This thread is about designing a small binder against dihydrofolate reductase, from an uncultured bacterium.

Target sequence: MTMISLVAALSANRVIGKDNAMPWHIPEELQLFKSITMGKPIIMGRKTFDAIGRRLLPGRSTIVLTQDQNLHGAGFEIAHSVEEALRLAGDVPEVMVVGGAGIYAQFLPLAHRMYLSFIPQQYDGDAFFPEFAAEEWRKVSEQEHGKFTAVVLEHIQ

Starting binder, 72 residues: NFENEKRLKKYRKMMKRLLKKMMKEMGKELSEKELEELSKRMFEKHKKELAKIKDPEEAKEYIKRALSPLLQ

The two are predicted to dock like this:
């Protein structure tokens, strides 16, 4: 009964990253990400976890999905499969999948909802949000923020 | 080599300063220990790319994008 949600910001050409960094710096989008994810478990890949300096995001438990058997540390959970990551998230209303590209791709077939921030410019990048069939998703909200458009999509049965 | 080391030392200090400033702008203050640890990890992660940048203003912009995910 847990809702599986993807949360991402992407450019017009679906770029989500370059050289282990964002191609942009948009503080309002970062605040929206925080508000969407606050109080909920977060699933991220090892590269994404490293990209945020292994910082534990306040108010949000962290599950790192990785094949690296040597990862260890305090304050976060480690999963080696999608099933294990979901089990570690527990019996919660919603779990938030926050990247990177490979993690989005693994969870997209299971996802019920997507919180997408569309940045209207194109950027050079080396990491991309996976393509998805737009006809399988219903737009349930859309808000213009000037530098990006925040859209919520829900999967159509 | 000495010039590269001097430039990278400046970029490490710039990264720590910008991390503190950007976190404060988002309504957060890091402890000095957390600031030092996080800026050190982020500098080491980006050191190779920063070494290619000779222009301090270009380095500043690169650093802002590199630190942006931490503000979430």
């Amino acid at each position: 009964m847990t809702m599986i949600s993807l949360v991402a910001a992407l450019s017009a050409n679906r770029v989500i990253g370059k050289d282990n960094a964002m191609p942009w710096h948009i503080p309002e989008e970062l605040q929206l990400f925080k508000s969407i994810t606050m109080g909920k478990p977060i699933i991220m890949g090892r590269k994404t976890f490293d990209a945020i300096g292994r910082r534990l995001l306040p108010g949000r438990s962290t599950i790192v999905l990785t094949q690296d058997q040597n990862l260890h540390g305090a304050g976060f959970e480690i999963a080696h499969s999608v099933e294990e990551a979901l089990r570690l998230a527990g019996d919660v209303p919603e779990v938030m999948v926050v990247g990177g590209a490979g993690i989005y791709a693994q969870f997209l077939p299971l996802a019920h909802r997507m919180y997408l921030s569309f940045i209207p410019q194109q950027y050079d990048g080396d990491a991309f949000f996976p393509e998805f069939a737009a006809e399988e998703w219903r737009k349930v909200s859309e808000q213009e923020h000037g530098k990006f458009t925040a859209v919520v999509l829900e999967h159509i049965q | 080599n000495f010039e590269n080391e001097k430039r990278l030392k400046k970029y490490r200090k710039m990264m720590k300063r910008l991390l503190k400033k950007m976190m404060k702008e988002m309504g957060k203050e890091l402890s000095e220990k957390e600031l030092e640890e996080l800026s050190k990890r982020m500098f080491e992660k980006h050191k190779k790319e920063l070494a290619k940048i000779k222009d301090p203003e270009e380095a500043k912009e690169y650093i802002k994008r590199a630190l942006s995910p931490l503000l979430q």

Every structure here is computed, and so is every verdict on binding: nothing below has been measured, so read "stronger" and "weaker" as a model's forecast.

The first candidate carries two mutations, M22A in helix 1 and R65Y in helix 3. Versus the parent sequence, the M22A and R65Y variant is predicted to be a much weaker binder. In the parent, the binder's Met22 only grazes the target's His25, while Arg65 lies against the target's Pro23 and Trp24. The model can't settle on a placement for the variant, so there are no new contacts to read. Tyrosine gives up arginine's positive charge, which may matter here, but the pair can't be split. The parent stays as it was.

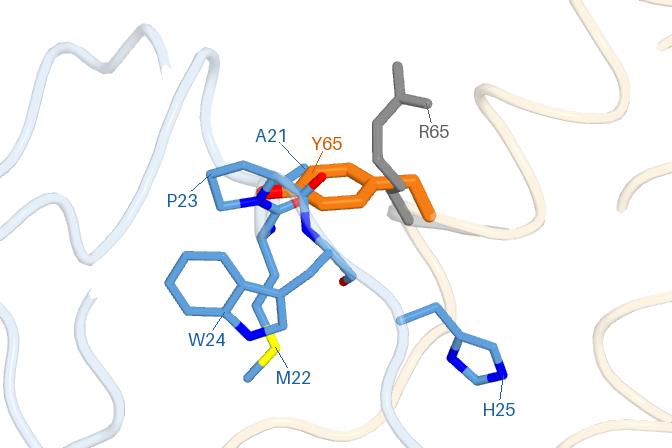
Close-up of R65Y laid onto the earlier design's pose, with the old side chain in gray, the new one in orange and the target's Ala21, Met22, Pro23, Trp24 and His25 in blue. In every panel, a dashed line is a polar contact in that particular model; the text counts only contacts that most of the models share.

Next up are E34D and R41K, both in helix 2. My comment on E34D plus R41K: together they seem to hurt binding, as far as the prediction goes. The binder's Glu34 has no steady contact with the target to begin with. Arg41 is the busier residue, with its side chain hydrogen-bonded to the backbone of the target's Gly53. Lysine keeps the charge but has fewer hydrogen-bonding groups, which may be the problem. The variant's placement is too uncertain to check that, or to clear E34D. The parent is unchanged.

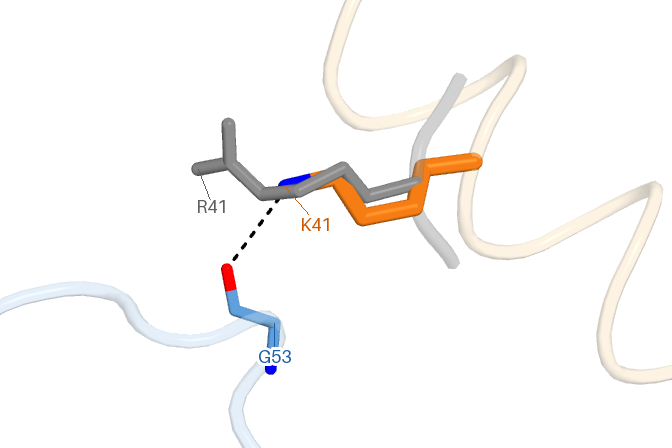
Close-up of R41K, with the target's Gly53 drawn.

The next candidate combines M42F and K45R, again in helix 2. The model output for M42F with K45R is impaired binding to the target. In the parent, the binder's Met42 makes only slight contact with the target's Ala51, Ile52 and Gly53, whereas Lys45 lies along Asn20, Asp50 and Ala51. Once more the predicted complex is too unsure to give trustworthy new contacts. Nothing here says which mutation does the damage, or whether both do. Neither is carried forward.

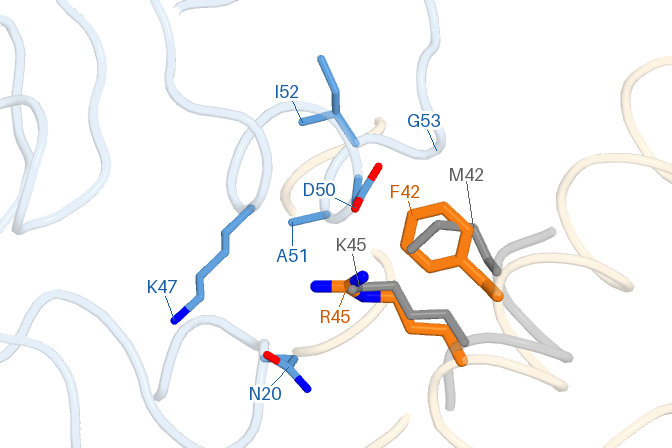
Close-up of M42F and K45R, with the target's Asn20, Lys47, Asp50, Ala51, Ile52 and Gly53 drawn.

Now K45F on its own, at the same helix 2 position. The binder is altered by K45F, and its predicted grip on the target is thereby much tightened. Phe45 touches the same three target residues as Lys45 did: Asn20, Asp50 and Ala51. What changes is the character of the contact, and a likely reason for the gain is that a flat, nonpolar ring buries more comfortably than a charged chain. Nearby, the binder's Met42 now reaches Ile52 and Gly53, and Arg41 also rests on Gly53. Met23 loses Arg55 and Met26 loses Leu30, so the gain comes despite some losses in helix 1. K45F joins the parent sequence.

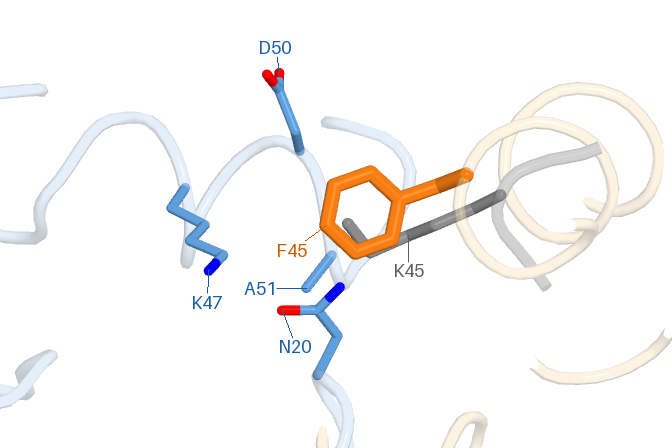
Close-up of K45F, with the target's Asn20, Lys47, Asp50 and Ala51 drawn.

On top of that come K28Y, in the loop after helix 1, and Q72R, at the very end of the chain. The K28Y and Q72R change is predicted to help binding. The old Lys28 sits close to three positive target residues, Lys34, Arg55 and Arg60. Tyr28 instead lies against Lys34, Arg55 and Pro58 and hydrogen-bonds to Arg60, so removing like-charge repulsion is a plausible part of the gain. Arg72 keeps the old contacts with Leu30 and Phe33, adds the target's Met22, and preserves the hydrogen bond from its own backbone to Arg60. The two mutations arrive together, so the credit stays shared. Both go into the parent.

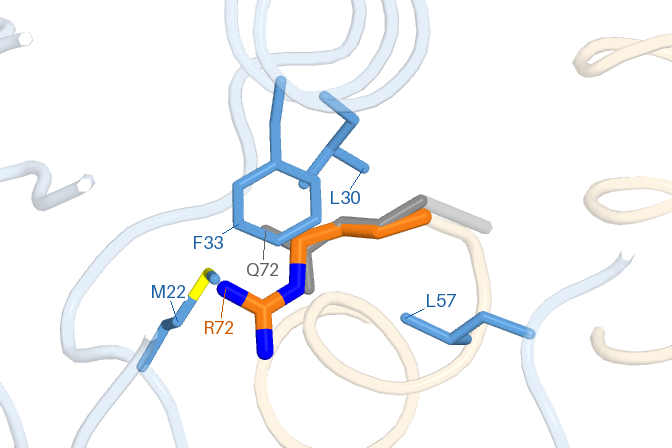
Close-up of Q72R, with the target's Met22, Leu30, Phe33 and Leu57 drawn.

E49Q is a single mutation in helix 2. Versus the parent sequence, the E49Q variant is probably an equally good binder, by the model's reckoning. Glu49 lies against the target's Asp19, and both are negative, so this looks like a repulsion waiting to be removed. Glutamine is nearly the same size, has no charge, and keeps the contact. Since the forecast hardly moves, the repulsion probably costs little at this spot. The parent keeps its glutamate.

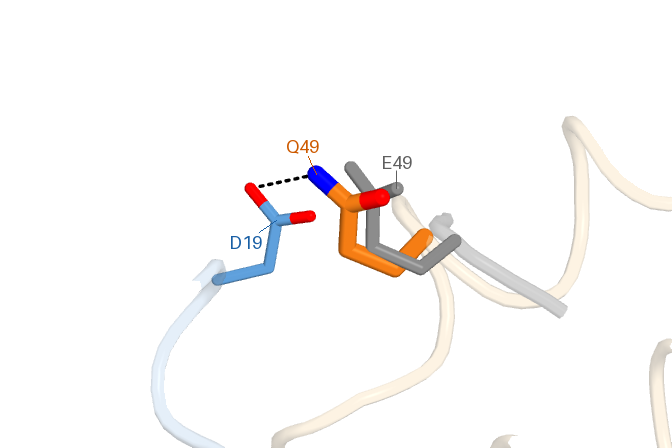
Close-up of E49Q, with the target's Asp19 drawn.

The next candidate pairs L70A, near the end of helix 3, with R72I in the tail. My comment on L70A plus R72I: as a pair, they seem not to matter for predicted binding. Ala70 keeps the target's Ile52 and its own backbone hydrogen bond to Arg55, but its shorter side chain no longer rests on Arg55. Ile72 loses the target's Met22, gains Leu57, and holds on to Leu30, Phe33 and the backbone hydrogen bond to Arg60. A flat result from a pair can mean two neutral changes or two that cancel, and this candidate alone can't tell us which. The parent stays put.

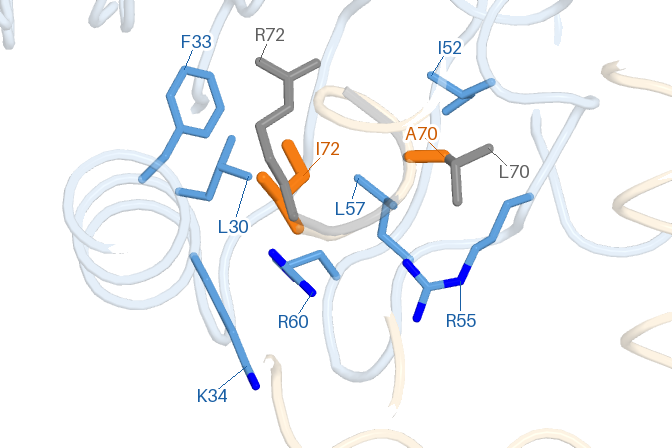
Close-up of L70A and R72I, with the target's Leu30, Phe33, Lys34, Ile52, Arg55, Leu57 and Arg60 drawn.

R72Y tests the tail position alone. The model output for R72Y is impaired binding to the target. That's awkward for anyone counting contacts: Tyr72 keeps everything Arg72 touches, including the backbone hydrogen bond to Arg60, and adds Leu57. Elsewhere, the binder's Met42 loses Ala51 and Ser68 loses Leu30, while Arg41 gains Gly53. Losing the positive charge may be what hurts, but the contacts don't settle it. Arg72 remains in the parent.

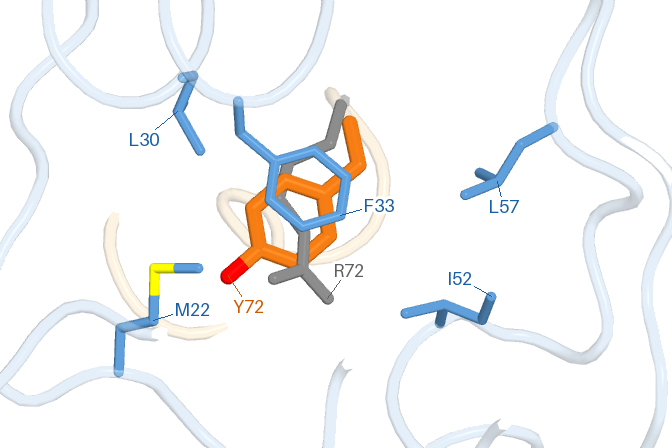
Close-up of R72Y, with the target's Met22, Leu30, Phe33, Ile52 and Leu57 drawn.

L70A now comes back without R72I. The binder is altered by L70A, and its predicted grip on the target is thereby tightened. Position 70 gives up its contact with Arg55 but keeps Ile52 and the backbone hydrogen bond. The binder's Arg41 gains Gly53, and the side chains of His46 and Tyr62 hydrogen-bond to the backbones of Ala51 and Asp19. A smaller residue may simply let the surroundings settle better. The same gains appear when R72I is present, yet the benefit doesn't, which suggests that R72I carries a cost of its own. L70A is carried forward.

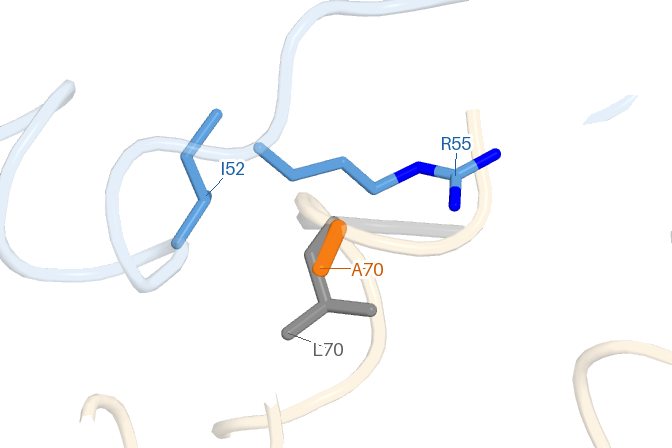
Close-up of L70A, with the target's Ile52 and Arg55 drawn.

K64Q is in helix 3, at a residue that rests on the target's His25. The K64Q change is predicted to be neutral for binding. Gln64 makes the same contact with His25 as Lys64 does. Glutamine is a little shorter and uncharged, so the lysine's charge probably contributes little here. The parent sequence is unchanged.

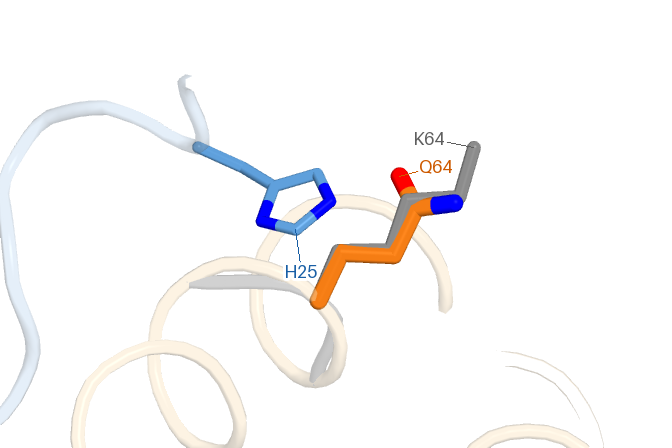
Close-up of K64Q, with the target's His25 drawn.

L71W swaps a leucine near the end of helix 3 for the largest side chain available. Versus the parent sequence, the L71W variant is probably a much weaker binder, according to the model. Leu71 sits against the target's Leu30, a neat match of two greasy side chains. Trp71 loses that contact and touches His25 instead. The likely reason is size: tryptophan seems too bulky for the space leucine occupies. Leu71 stays.

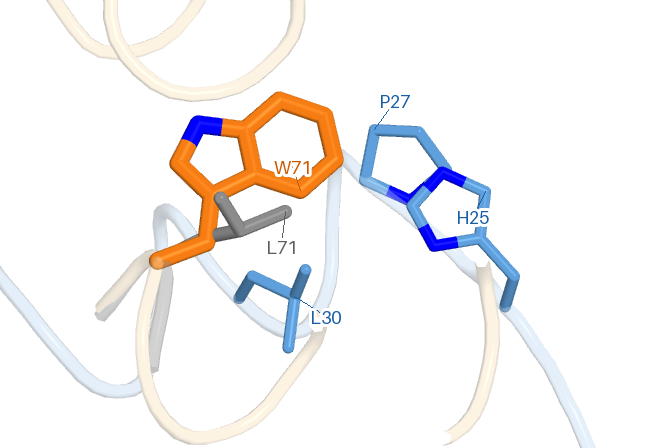
Close-up of L71W, with the target's His25, Pro27 and Leu30 drawn.

S68M, also in helix 3, trades a small polar residue for a long greasy one. My comment on S68M: it seems to hurt binding in the prediction. Ser68 hydrogen-bonds to the target's His25 and rests on Leu30. Met68 touches more of the target, namely Met22, His25, Ile26 and Leu30, but the hydrogen bond is gone. Around it, the binder's Met22 and Lys64 both lose His25, and Met26 loses its backbone hydrogen bond to Lys34. Tyr28 and Phe45 each pick up a contact, with Lys34 and Lys47. The extra greasy surface apparently doesn't pay for the lost polar contact and the disturbance nearby. Ser68 is kept.

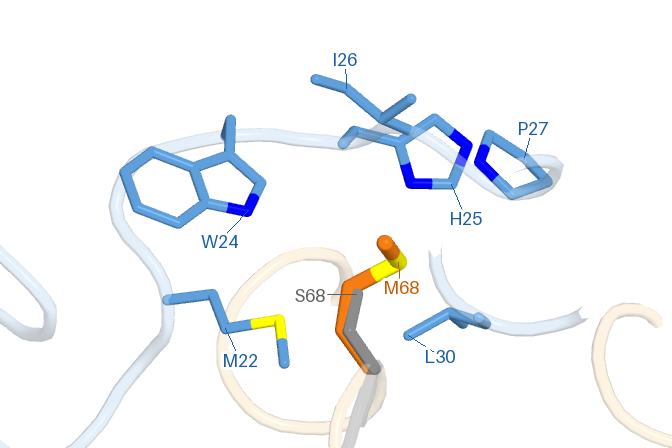
Close-up of S68M, with the target's Met22, Trp24, His25, Ile26, Pro27 and Leu30 drawn.

R65E returns to the helix 3 arginine, this time alone. The model output for R65E is severely impaired binding to the target. In the parent, Arg65 rests on the target's Met22, Pro23 and Trp24, and its side chain hydrogen-bonds to the backbone of Met22. Glutamate is shorter and reverses the charge, so it's a poor stand-in for that role. The model finds no placement it trusts, so the new contacts can't be described. Arg65 stays in the parent.

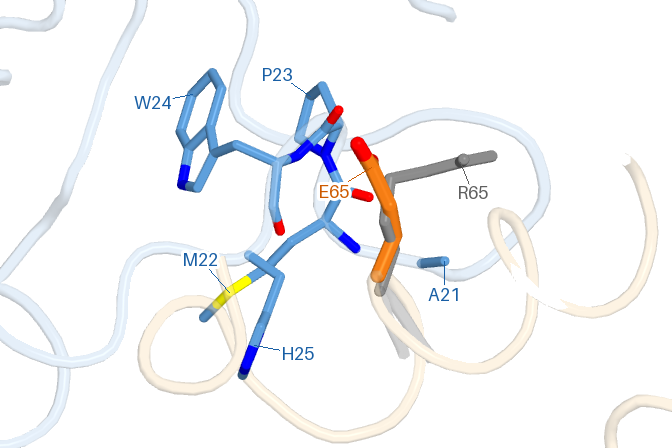
Close-up of R65E laid onto the earlier design's pose, with the target's Ala21, Met22, Pro23, Trp24 and His25 drawn.

M22H revisits helix 1. The binder is altered by M22H, but its predicted grip on the target is kept about as it was. His22 rests on the target's His25, just as the binder's Met22 does. There are small gains nearby: Lys64 makes a backbone hydrogen bond to His25, and Ser68 touches the target's own Met22. They don't shift the forecast noticeably. The parent keeps its methionine.

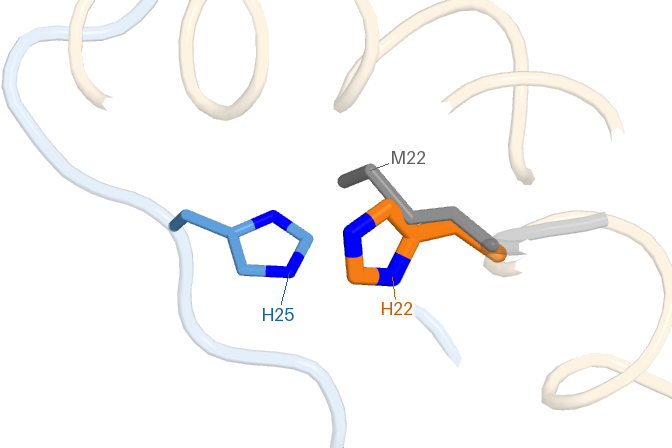
Close-up of M22H, with the target's His25 drawn.

L38Y is in helix 2, facing the target's Gly53 and Arg55. The L38Y change is predicted to be neutral for binding. Tyr38 keeps Arg55 but drops Gly53. Meanwhile the binder's Tyr28 gains a hydrogen bond to Lys34, and Phe45 gains contact with Lys47. Those gains may offset the loss, though that's only a guess. Leu38 remains.

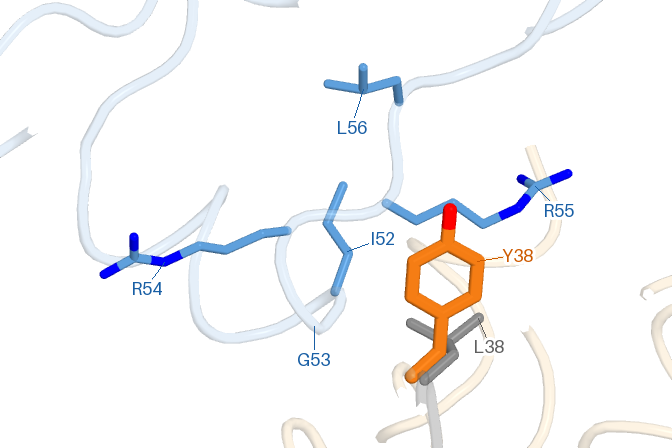
Close-up of L38Y, with the target's Ile52, Gly53, Arg54, Arg55 and Leu56 drawn.

M22L goes back to helix 1 with a side chain much like the original. Versus the parent sequence, the M22L variant is probably an equally good binder, at least in the model. Leu22 makes the same contact with the target's His25. Both residues are nonpolar and similar in size, so a small effect is unsurprising. The parent doesn't change.

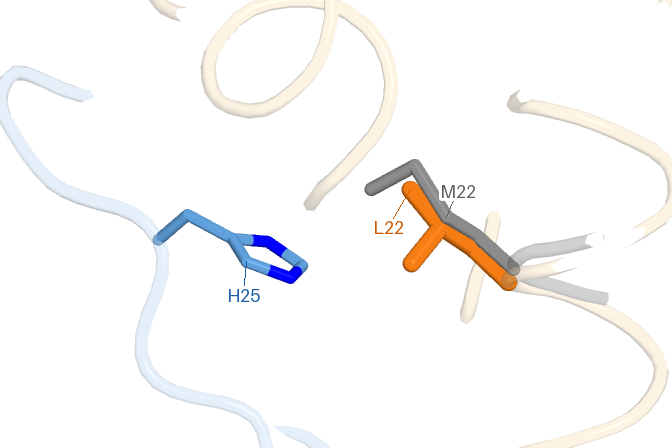
Close-up of M22L, with the target's His25 drawn.

A70F puts a large ring where the parent now has alanine. My comment on A70F: it seems to hurt binding badly, by prediction. Phe70 keeps Ile52 and the backbone hydrogen bond to Arg55, and it even rests on Arg55 again. But the binder's Leu38 loses both Gly53 and Arg55, and Arg41 loses its packing against Gly53. The ring is probably too big for this spot and pushes its neighbors out of place. Ala70 stays.

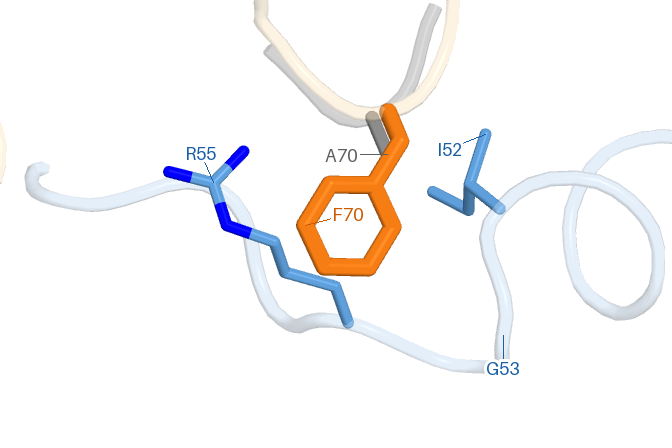
Close-up of A70F, with the target's Ile52, Gly53 and Arg55 drawn.

That leaves the parent with K28Y, K45F, L70A and Q72R as the overall best, predicted to bind far better than the starting design.

Final binder: NFENEKRLKKYRKMMKRLLKKMMKEMGYELSEKELEELSKRMFEFHKKELAKIKDPEEAKEYIKRALSPALR

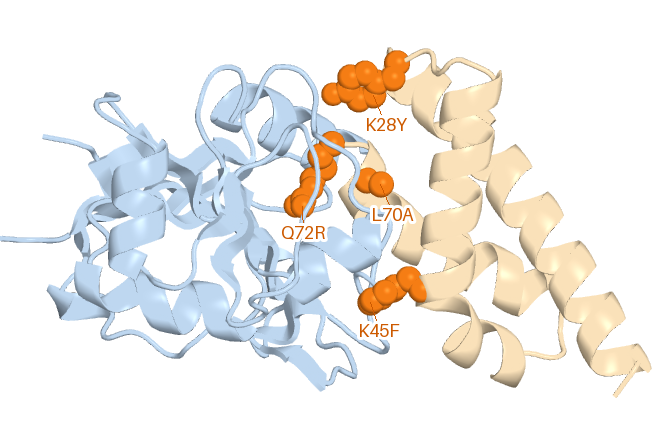
The whole final complex, with the target in pale blue, the binder in pale orange and the side chains that differ from the start as orange spheres.

So what does this target want from a binder? The predictions favor an aromatic, nonpolar residue at position 45, against Asn20, Asp50 and Ala51. They favor arginine at 65, beside Met22, Pro23 and Trp24: glutamate alone fares very badly, and tyrosine does too, though alongside M22A. Near the end of helix 3, size matters. Position 70 wants something small against Ile52, position 71 suits leucine against Leu30, and position 68 does best with a serine that can hydrogen-bond to His25.

Around Lys34, Arg55 and Arg60, avoid adding positive charge at position 28. Tyrosine looks like a good choice, though it was only tried together with Q72R. Arginine looks best at 72, where tyrosine is worse and isoleucine seems to cost something. Arginine at 41 is worth keeping for Gly53, with the caveat that R41K was only seen next to E34D.

Other positions are forgiving: 22 accepts methionine, leucine or histidine, 38 accepts leucine or tyrosine, 49 accepts glutamate or glutamine, and 64 accepts lysine or glutamine. The broader lesson is not to chase contact counts. S68M, R72Y and A70F each gain a contact at the mutated position, and all three are predicted to bind worse.